# Substitutions in a minibinder against a Lactobacillus YbhB/YbcL family protein

## The starting complex

The starting design is a 93-residue minibinder that meets its target, a YbhB/YbcL family Raf kinase inhibitor-like protein from Lactobacillus, through strands and loops. All structures here are computed, and each outcome is a prediction from a modeled interface rather than a measurement.

Target sequence: MKIEVPTMNGYLFDRYGKFAPADQKIEGKPSRSFPIFVSDVPKDAKALAVYFHDYDSVPVCGFTWIHWLAANLPVKDIPADISQYHQNIDFVQGYNSNISKFLPKDSRPVLGYTGPMPPDKTHNYSLTVYALDHELELKDGYYLNFPLTKVGLYLENSIV

Starting design: MKKYKIEVEPYDAPKFKDGKDYSYYIEIETDDKDEVVSKIKELQEKLGDGYKIFDPSFSKRKKGFAVDFYLTIKNNPEKITVDEIKKIIEKYL

In silico complex, binder last:
Amino acid sequence: MKIEVPTMNGYLFDRYGKFAPADQKIEGKPSRSFPIFVSDVPKDAKALAVYFHDYDSVPVCGFTWIHWLAANLPVKDIPADISQYHQNIDFVQGYNSNISKFLPKDSRPVLGYTGPMPPDKTHNYSLTVYALDHELELKDGYYLNFPLTKVGLYLENSIV
Amino acid sequence: MKKYKIEVEPYDAPKFKDGKDYSYYIEIETDDKDEVVSKIKELQEKLGDGYKIFDPSFSKRKKGFAVDFYLTIKNNPEKITVDEIKKIIEKYL
């Protein structure tokens, strides 16, 4: 399986991150998810799952920052903004790291995509897409600690 | 003939088999997002093997909407200009 995200010189476009326009933010956090184009997906794949996170956040806040968890997506290209506008697709999203009780209480969106906002410098992000042989028994607000059963290939990209 | 505000921006091409690809982000300002989304989906079905349009999306704007989509032109050695892409989209809409 091959995945691609539209970038320029290895950088995610401003509309998906820190410099997104205000109308594409919720409580100051970028809420418009980027598209993910998929090809060469295993024939037995029944669904896709997405895990988008920042390992470079550990020196800043002491833990890996989860930006997007989604599962049971159709086996096709993932359109832009599917996190906020589901396009009548029945899929589930997990909690991003804004859910953490170790953070100051605020009204930050905790479900679905919350885009990159590195406080210090450019960070490297990891995007993993799983091809699943069956839909997972998950509901909105699932945590990353759910073990994924996989019957496919995934591709990991670093996105700055 | 309706007049749409269209922006076209190139991006780093996803590589398809066997050639050079040219890839573009297209954004169309409109008061009727459903009409424009429907027209782009029709175009997606009508284009030949040399073109790939990905599923369109939209966003709320201060006034009206923006409908956006991604386009890749496969095996295009001439490299179509941004202005040529705009004209093609304008004629179709």

In the binder's first loop, Tyr11 lies against target Pro6 and Phe13, while Asp12 hydrogen-bonds to the backbone of target Thr7 and Asn9. Binder Tyr70 rests on target Pro6, Pro35 and Phe37 and hydrogen-bonds to Arg15 and Tyr16. Salt bridges join binder Glu9, Lys52 and Asp68 to target Arg15, Asp77 and Arg32, respectively.

Each candidate is built from, and compared with, the best design so far, called the incumbent. Substitutions always refer to the binder.

## The binder's fifth strand and neighboring loops

P10M + D55E + D68Y ranks far worse than the starting design. In the binder, Pro10 and Asp55 only graze the target, whereas Asp68, on the fifth strand, pairs with target Arg32. Tyrosine cannot supply that negative charge, a plausible cost. However, the candidate has no reliable modeled pose, and the three effects cannot be separated.

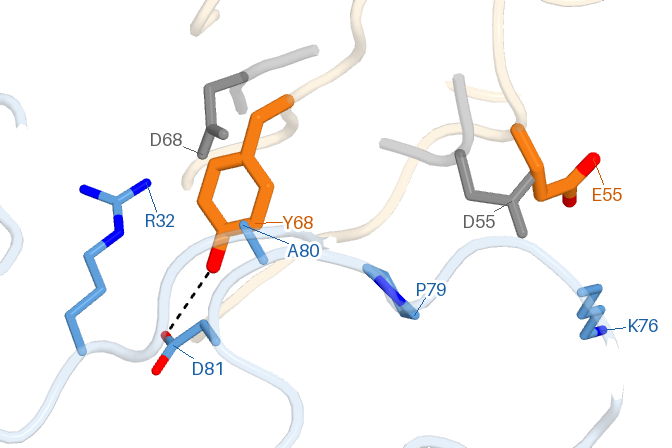
D68Y and D55E near target Arg32, Lys76, Pro79, Ala80 and Asp81, with old side chains in gray, new ones in orange and target residues in blue. Only one of the repeated predictions is pictured each time, with dashes for its possible hydrogen bonds; the text counts only contacts that most of the models share.

Y70W is predicted to diminish binding. On the same binder strand, tyrosine combines ring packing against target Pro6, Pro35 and Phe37 with hydrogen bonding. Tryptophan is bulkier and lacks the hydroxyl, so it may fit this partly polar site poorly, although its placement is uncertain.

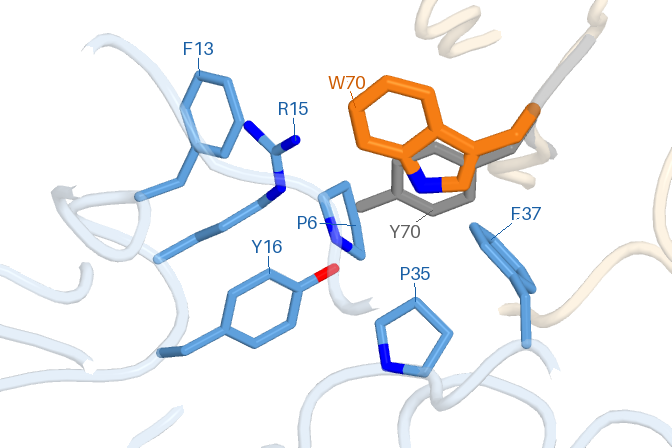
Y70W laid onto the earlier design's pose, among target Pro6, Phe13, Arg15, Tyr16, Pro35 and Phe37.

For R61L, the predicted effect is strongly negative. Binder Arg61 sits in a loop with only glancing contact to target Asp23 and Gln24, and the leucine candidate yields no dependable pose. Such sparse contacts do not explain so large a loss.

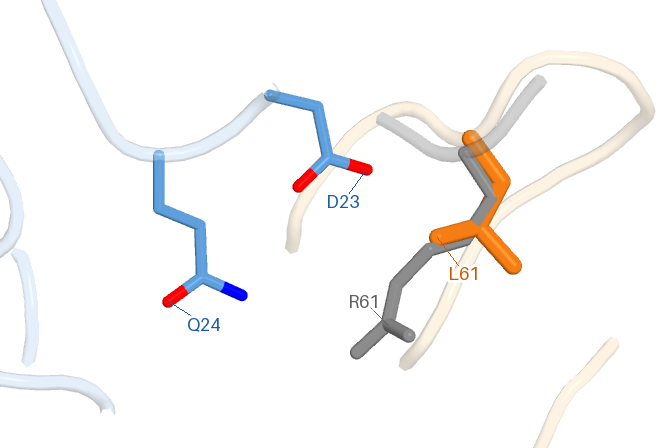
R61L laid onto the earlier design's pose, beside target Asp23 and Gln24.

## Around target Glu4, Phe37 and Asp77

A13S + F54R + D68E is computed to be favorable and becomes the incumbent. Binder loop residue Phe54 lies against target Phe37 and Asp77. Arginine keeps the Phe37 contact and adds salt bridges to target Glu4 and Asp77, suiting an aromatic patch flanked by acids. Binder Glu68 preserves the bridge to target Arg32, while Ser13 gives up alanine's faint contact with target Glu4. The new bridges are an appealing explanation, but the gain belongs to the three substitutions together.

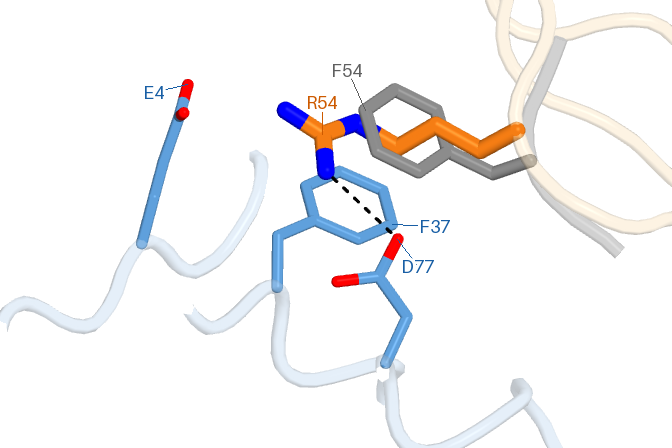
F54R with target Glu4, Phe37 and Asp77.

R54L + S59E + K62E is predicted to destabilize the complex severely. Leucine cannot form the salt bridges of binder Arg54. On the fourth strand, glutamate replaces a serine that hydrogen-bonds to target Asp81, and binder Lys62, lightly touching target Asp23, also becomes acidic. Lost attraction and new repulsion could both contribute, but no trustworthy pose emerges to show this.

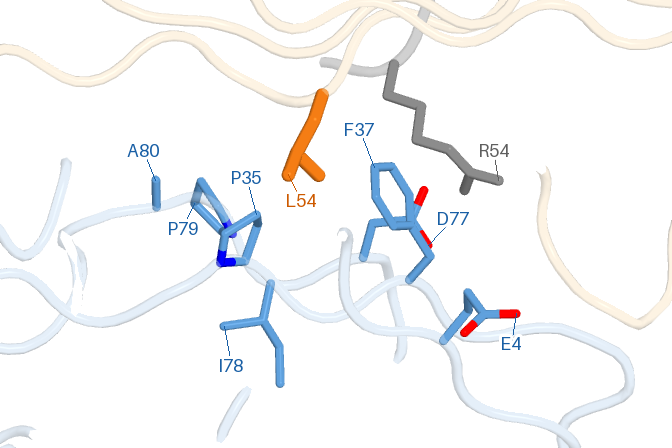
R54L near target Glu4, Pro35, Phe37, Asp77, Pro79 and Ala80.

Y11F + P14A + R54K ranks much worse than the incumbent. Binder Phe11 still lies on target Pro6 and Phe13, and Ala14 brushes target Glu4 as proline does. Lys54 retains target Phe37 and Asp77 but loses the Glu4 bridge. Binder Asp12 also loses its packing on target Thr7, and Tyr70 its bond to target Tyr16. New contacts from binder Ser13 and Lys15 around target Glu4 apparently do not compensate.

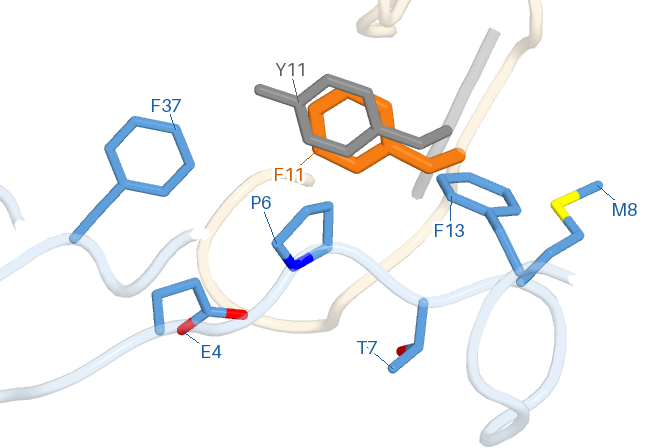
Y11F among target Glu4, Pro6, Thr7, Met8, Phe13 and Phe37.

## The binder's sheet and second helix

S57D + K62F + Y70H is computed to be highly unfavorable. Binder Ser57 and Lys62 have only marginal target contacts in the incumbent, while Tyr70 covers target Pro6, Pro35 and Phe37 and bonds to Tyr16. Histidine's smaller, more polar ring may fill that site less well. The pose is unresolved, however, and the other substitutions may share the responsibility.

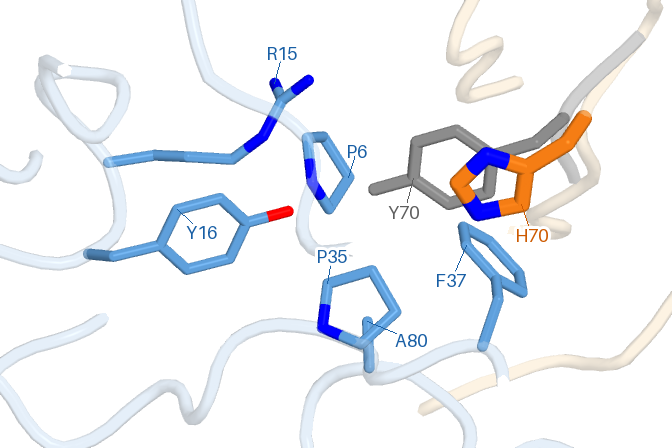
Y70H near target Pro6, Arg15, Tyr16, Pro35, Phe37 and Ala80.

D83E leaves predicted binding essentially unchanged, and the incumbent stays. The position lies in the binder's second helix, where neither acid makes a lasting target contact. A neutral result is consistent with conserving charge away from the interface.

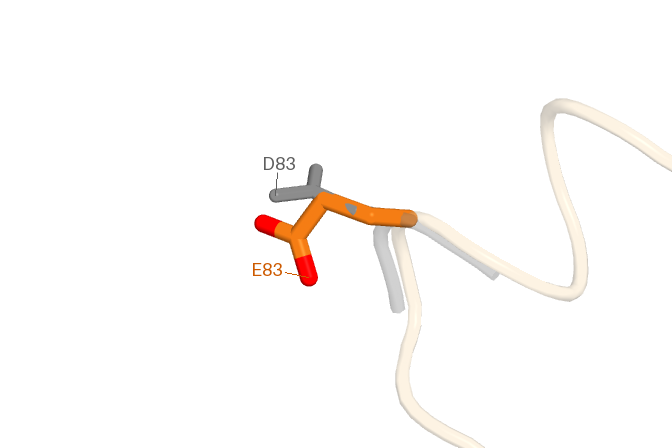
D83E, with no target residue close enough to be drawn.

With Y70R, the predicted effect is negative. Arginine keeps contact with target Phe37 and gains a salt bridge to Glu4, but abandons Pro6, Pro35 and Tyr16. Binder Tyr25 moves onto the two prolines and target Phe13, leaving target Arg15 and Arg32, and binder Ser59 loses its bond to target Asp81. An extra ion pair seems a poor exchange for tyrosine's fit.

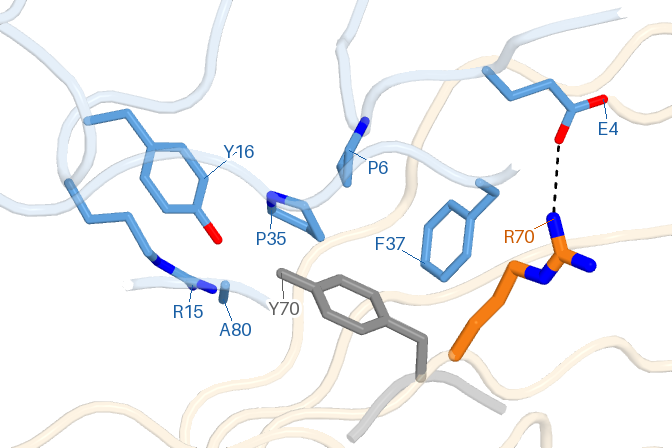
Y70R with target Glu4, Pro6, Arg15, Tyr16, Pro35 and Phe37.

## The binder's loops

D12P is predicted to diminish binding sharply. Binder Asp12 forms a backbone-to-backbone hydrogen bond with target Thr7, lies against Thr7 and Met8, and bonds to the Asn9 backbone. Proline keeps only a faint touch on Thr7. It has neither an amide hydrogen nor a polar side chain, and it restricts the backbone, which probably prevents the two loops from pairing.

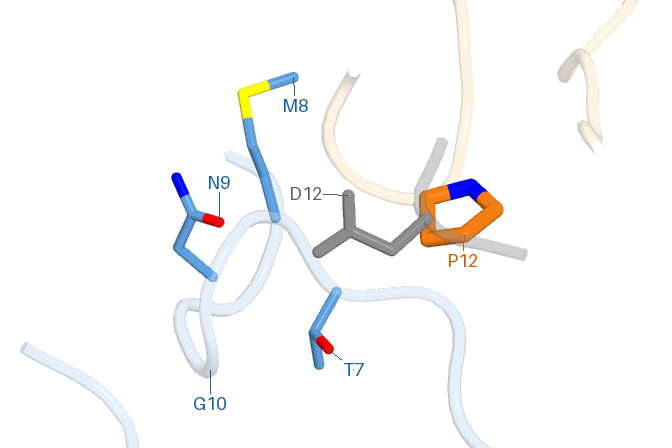
D12P beside target Thr7, Met8, Asn9 and Gly10.

R54K, now on its own, ranks worse. Lysine still rests on target Phe37, but here it bridges neither Glu4 nor Asp77, and binder Asp12 again loses its packing on target Thr7. Both lysine candidates lack the Glu4 bridge, suggesting that positive charge is not enough: arginine's longer reach and broad guanidinium group may let it engage both acids.

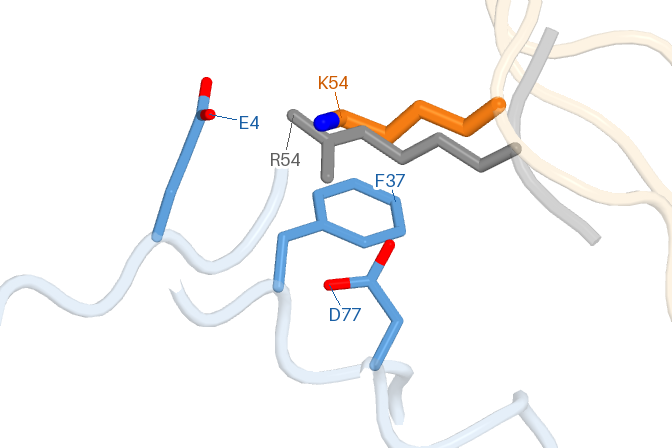
R54K with target Glu4, Phe37 and Asp77.

## The target's Arg15 and Arg32 and the Pro79–Gln87 loop

E9M + E27R + Y70W is predicted to destabilize the complex greatly. Binder Glu9 and Glu27, on the first and second strands, pair with target Arg15 and Arg32 in the incumbent. Methionine removes one charge, arginine reverses the other, and tryptophan repeats a substitution that fared poorly alone. Each is a plausible liability, though the candidate has no credible pose and the loss cannot be apportioned.

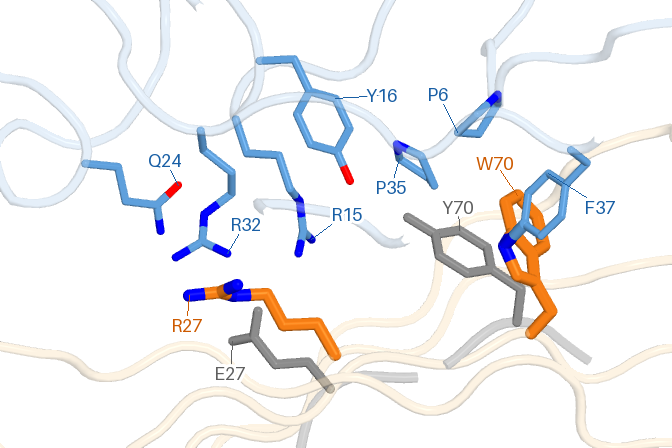
Y70W and E27R near target Pro6, Arg15, Tyr16, Gln24, Arg32, Pro35 and Phe37.

S57Y is computed to be unfavorable. On the binder's fourth strand, tyrosine turns serine's light touch on target Pro79 and Ala80 into firmer packing, and binder Asp12 and Arg54 gain hydrogen bonds. However, binder Tyr25 and Glu27 both release target Arg32, and Ser59 releases target Asp81. The large ring may gain local contact at the expense of the surrounding polar network.

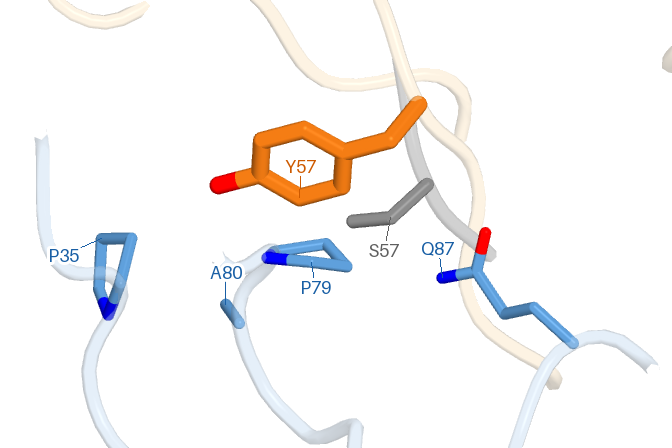
S57Y near target Pro35, Pro79, Ala80 and Gln87.

The predicted effect of E9Y is negative. Tyrosine preserves glutamate's packing on target Phe13 but loses the salt bridge to Arg15. Binder Tyr25 and Glu27 also let go of target Arg32, although Ser59 gains a bond to it. Packing alone appears insufficient at position 9.

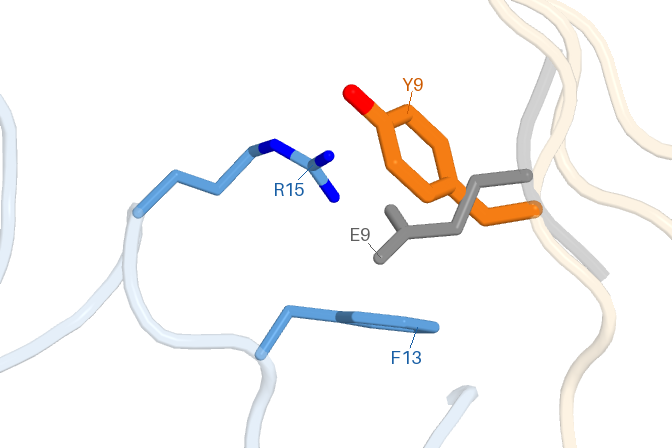
E9Y with target Phe13 and Arg15.

E9G + S59K + K60R ranks far below the incumbent. Glycine gives up both target Phe13 and Arg15. Binder Lys59 trades serine's contacts with target Asp81 and Tyr85 for a place against the similarly charged Arg32, while Arg60 stays on target Tyr85. The binder shifts, losing the Tyr25 and Glu27 links to target Arg32 and the Phe58 backbone bond to target Gln87. No single substitution can be held responsible.

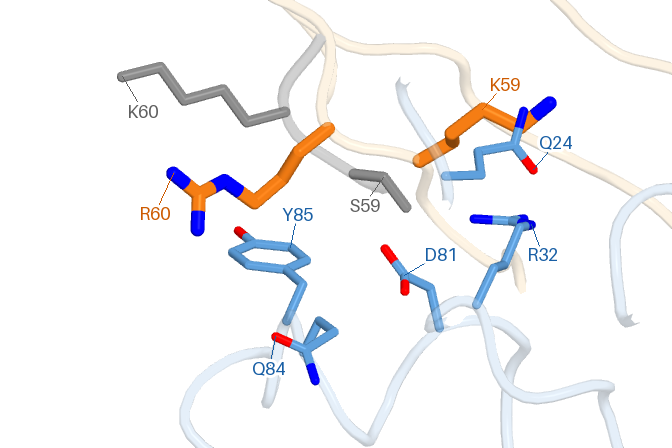
S59K and K60R near target Gln24, Arg32, Asp81, Gln84 and Tyr85.

Y25H is predicted to boost binding and is carried forward in the new incumbent. On the binder's second strand, tyrosine lies against target Arg15 and hydrogen-bonds to Arg32. Histidine instead hydrogen-bonds to Arg15, as its neutral ring can by accepting a bond from arginine. Binder Lys60 also gains a backbone bond to target Tyr85, so the smaller ring may let the sheet settle more favorably.

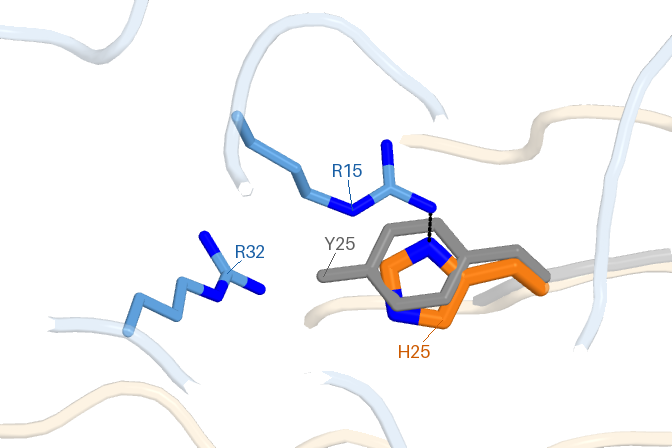
Y25H with target Arg15 and Arg32.

E9K is computed to be strongly unfavorable. Binder Glu9's salt bridge gives way to a positive charge close to target Arg15. Binder Glu27 picks up a bridge to Arg15, but His25 loses its bond there and Ser57 leaves target Gln87. Repulsion is the likely cause, and together with E9Y the result points to a preference for an acid at this position.

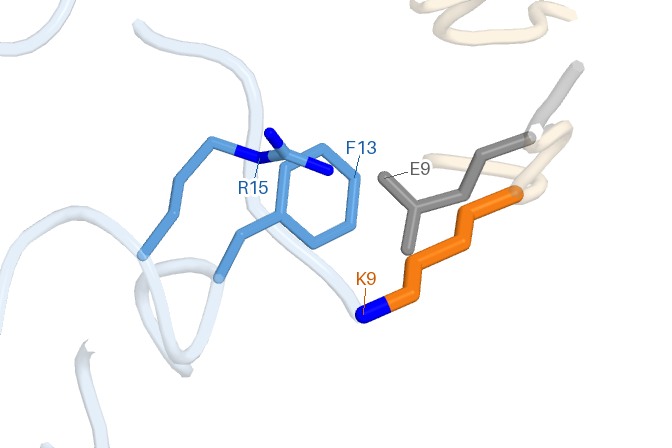
E9K with target Phe13 and Arg15.

## The final complex

The best design overall carries A13S + Y25H + F54R + D68E. It ranks far better than the starting design, and its interface is modeled with confidence.

Final design: MKKYKIEVEPYDSPKFKDGKDYSYHIEIETDDKDEVVSKIKELQEKLGDGYKIRDPSFSKRKKGFAVEFYLTIKNNPEKITVDEIKKIIEKYL

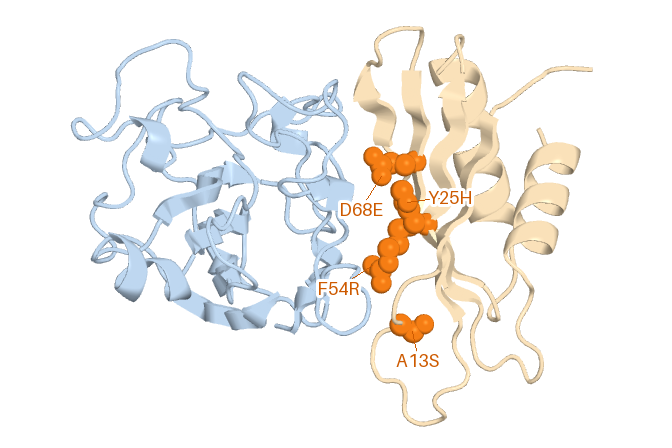
The whole final complex, with the target in pale blue, the binder in pale orange and side chains that differ from the start as orange spheres.

## What the predictions favor for this target

The predictions favor acids opposite the target's arginines: binder Glu9 for Arg15, and Glu27 and Glu68 for Arg32. Histidine at binder position 25 adds a hydrogen bond to Arg15 and ranks above tyrosine. Opposite target Glu4 and Asp77, binder position 54 does best with arginine, which bridges both while resting on Phe37.

On the patch formed by target Pro6, Pro35 and Phe37, binder position 70 favors tyrosine, whose ring packs while its hydroxyl can hydrogen-bond. Binder Tyr11 covers target Pro6 and Phe13, and Asp12 grips the target's Thr7–Asn9 backbone. Binder residues 57–60 follow the target loop at Ala80, Asp81, Tyr85 and Gln87, with small polar serines at 57 and 59, though the evidence at 59 comes only from combined substitutions.

The predictions argue against removing or reversing the charge at binder position 9, and against proline at 12, lysine at 54, a bulky ring at 57, and tryptophan or arginine at 70. Leucine at 61 is also disfavored for reasons the contacts leave open, even though Arg61 ends up near the like-charged target Arg32. A new contact is not expected to help if it costs the established hydrogen bonds and salt bridges around it.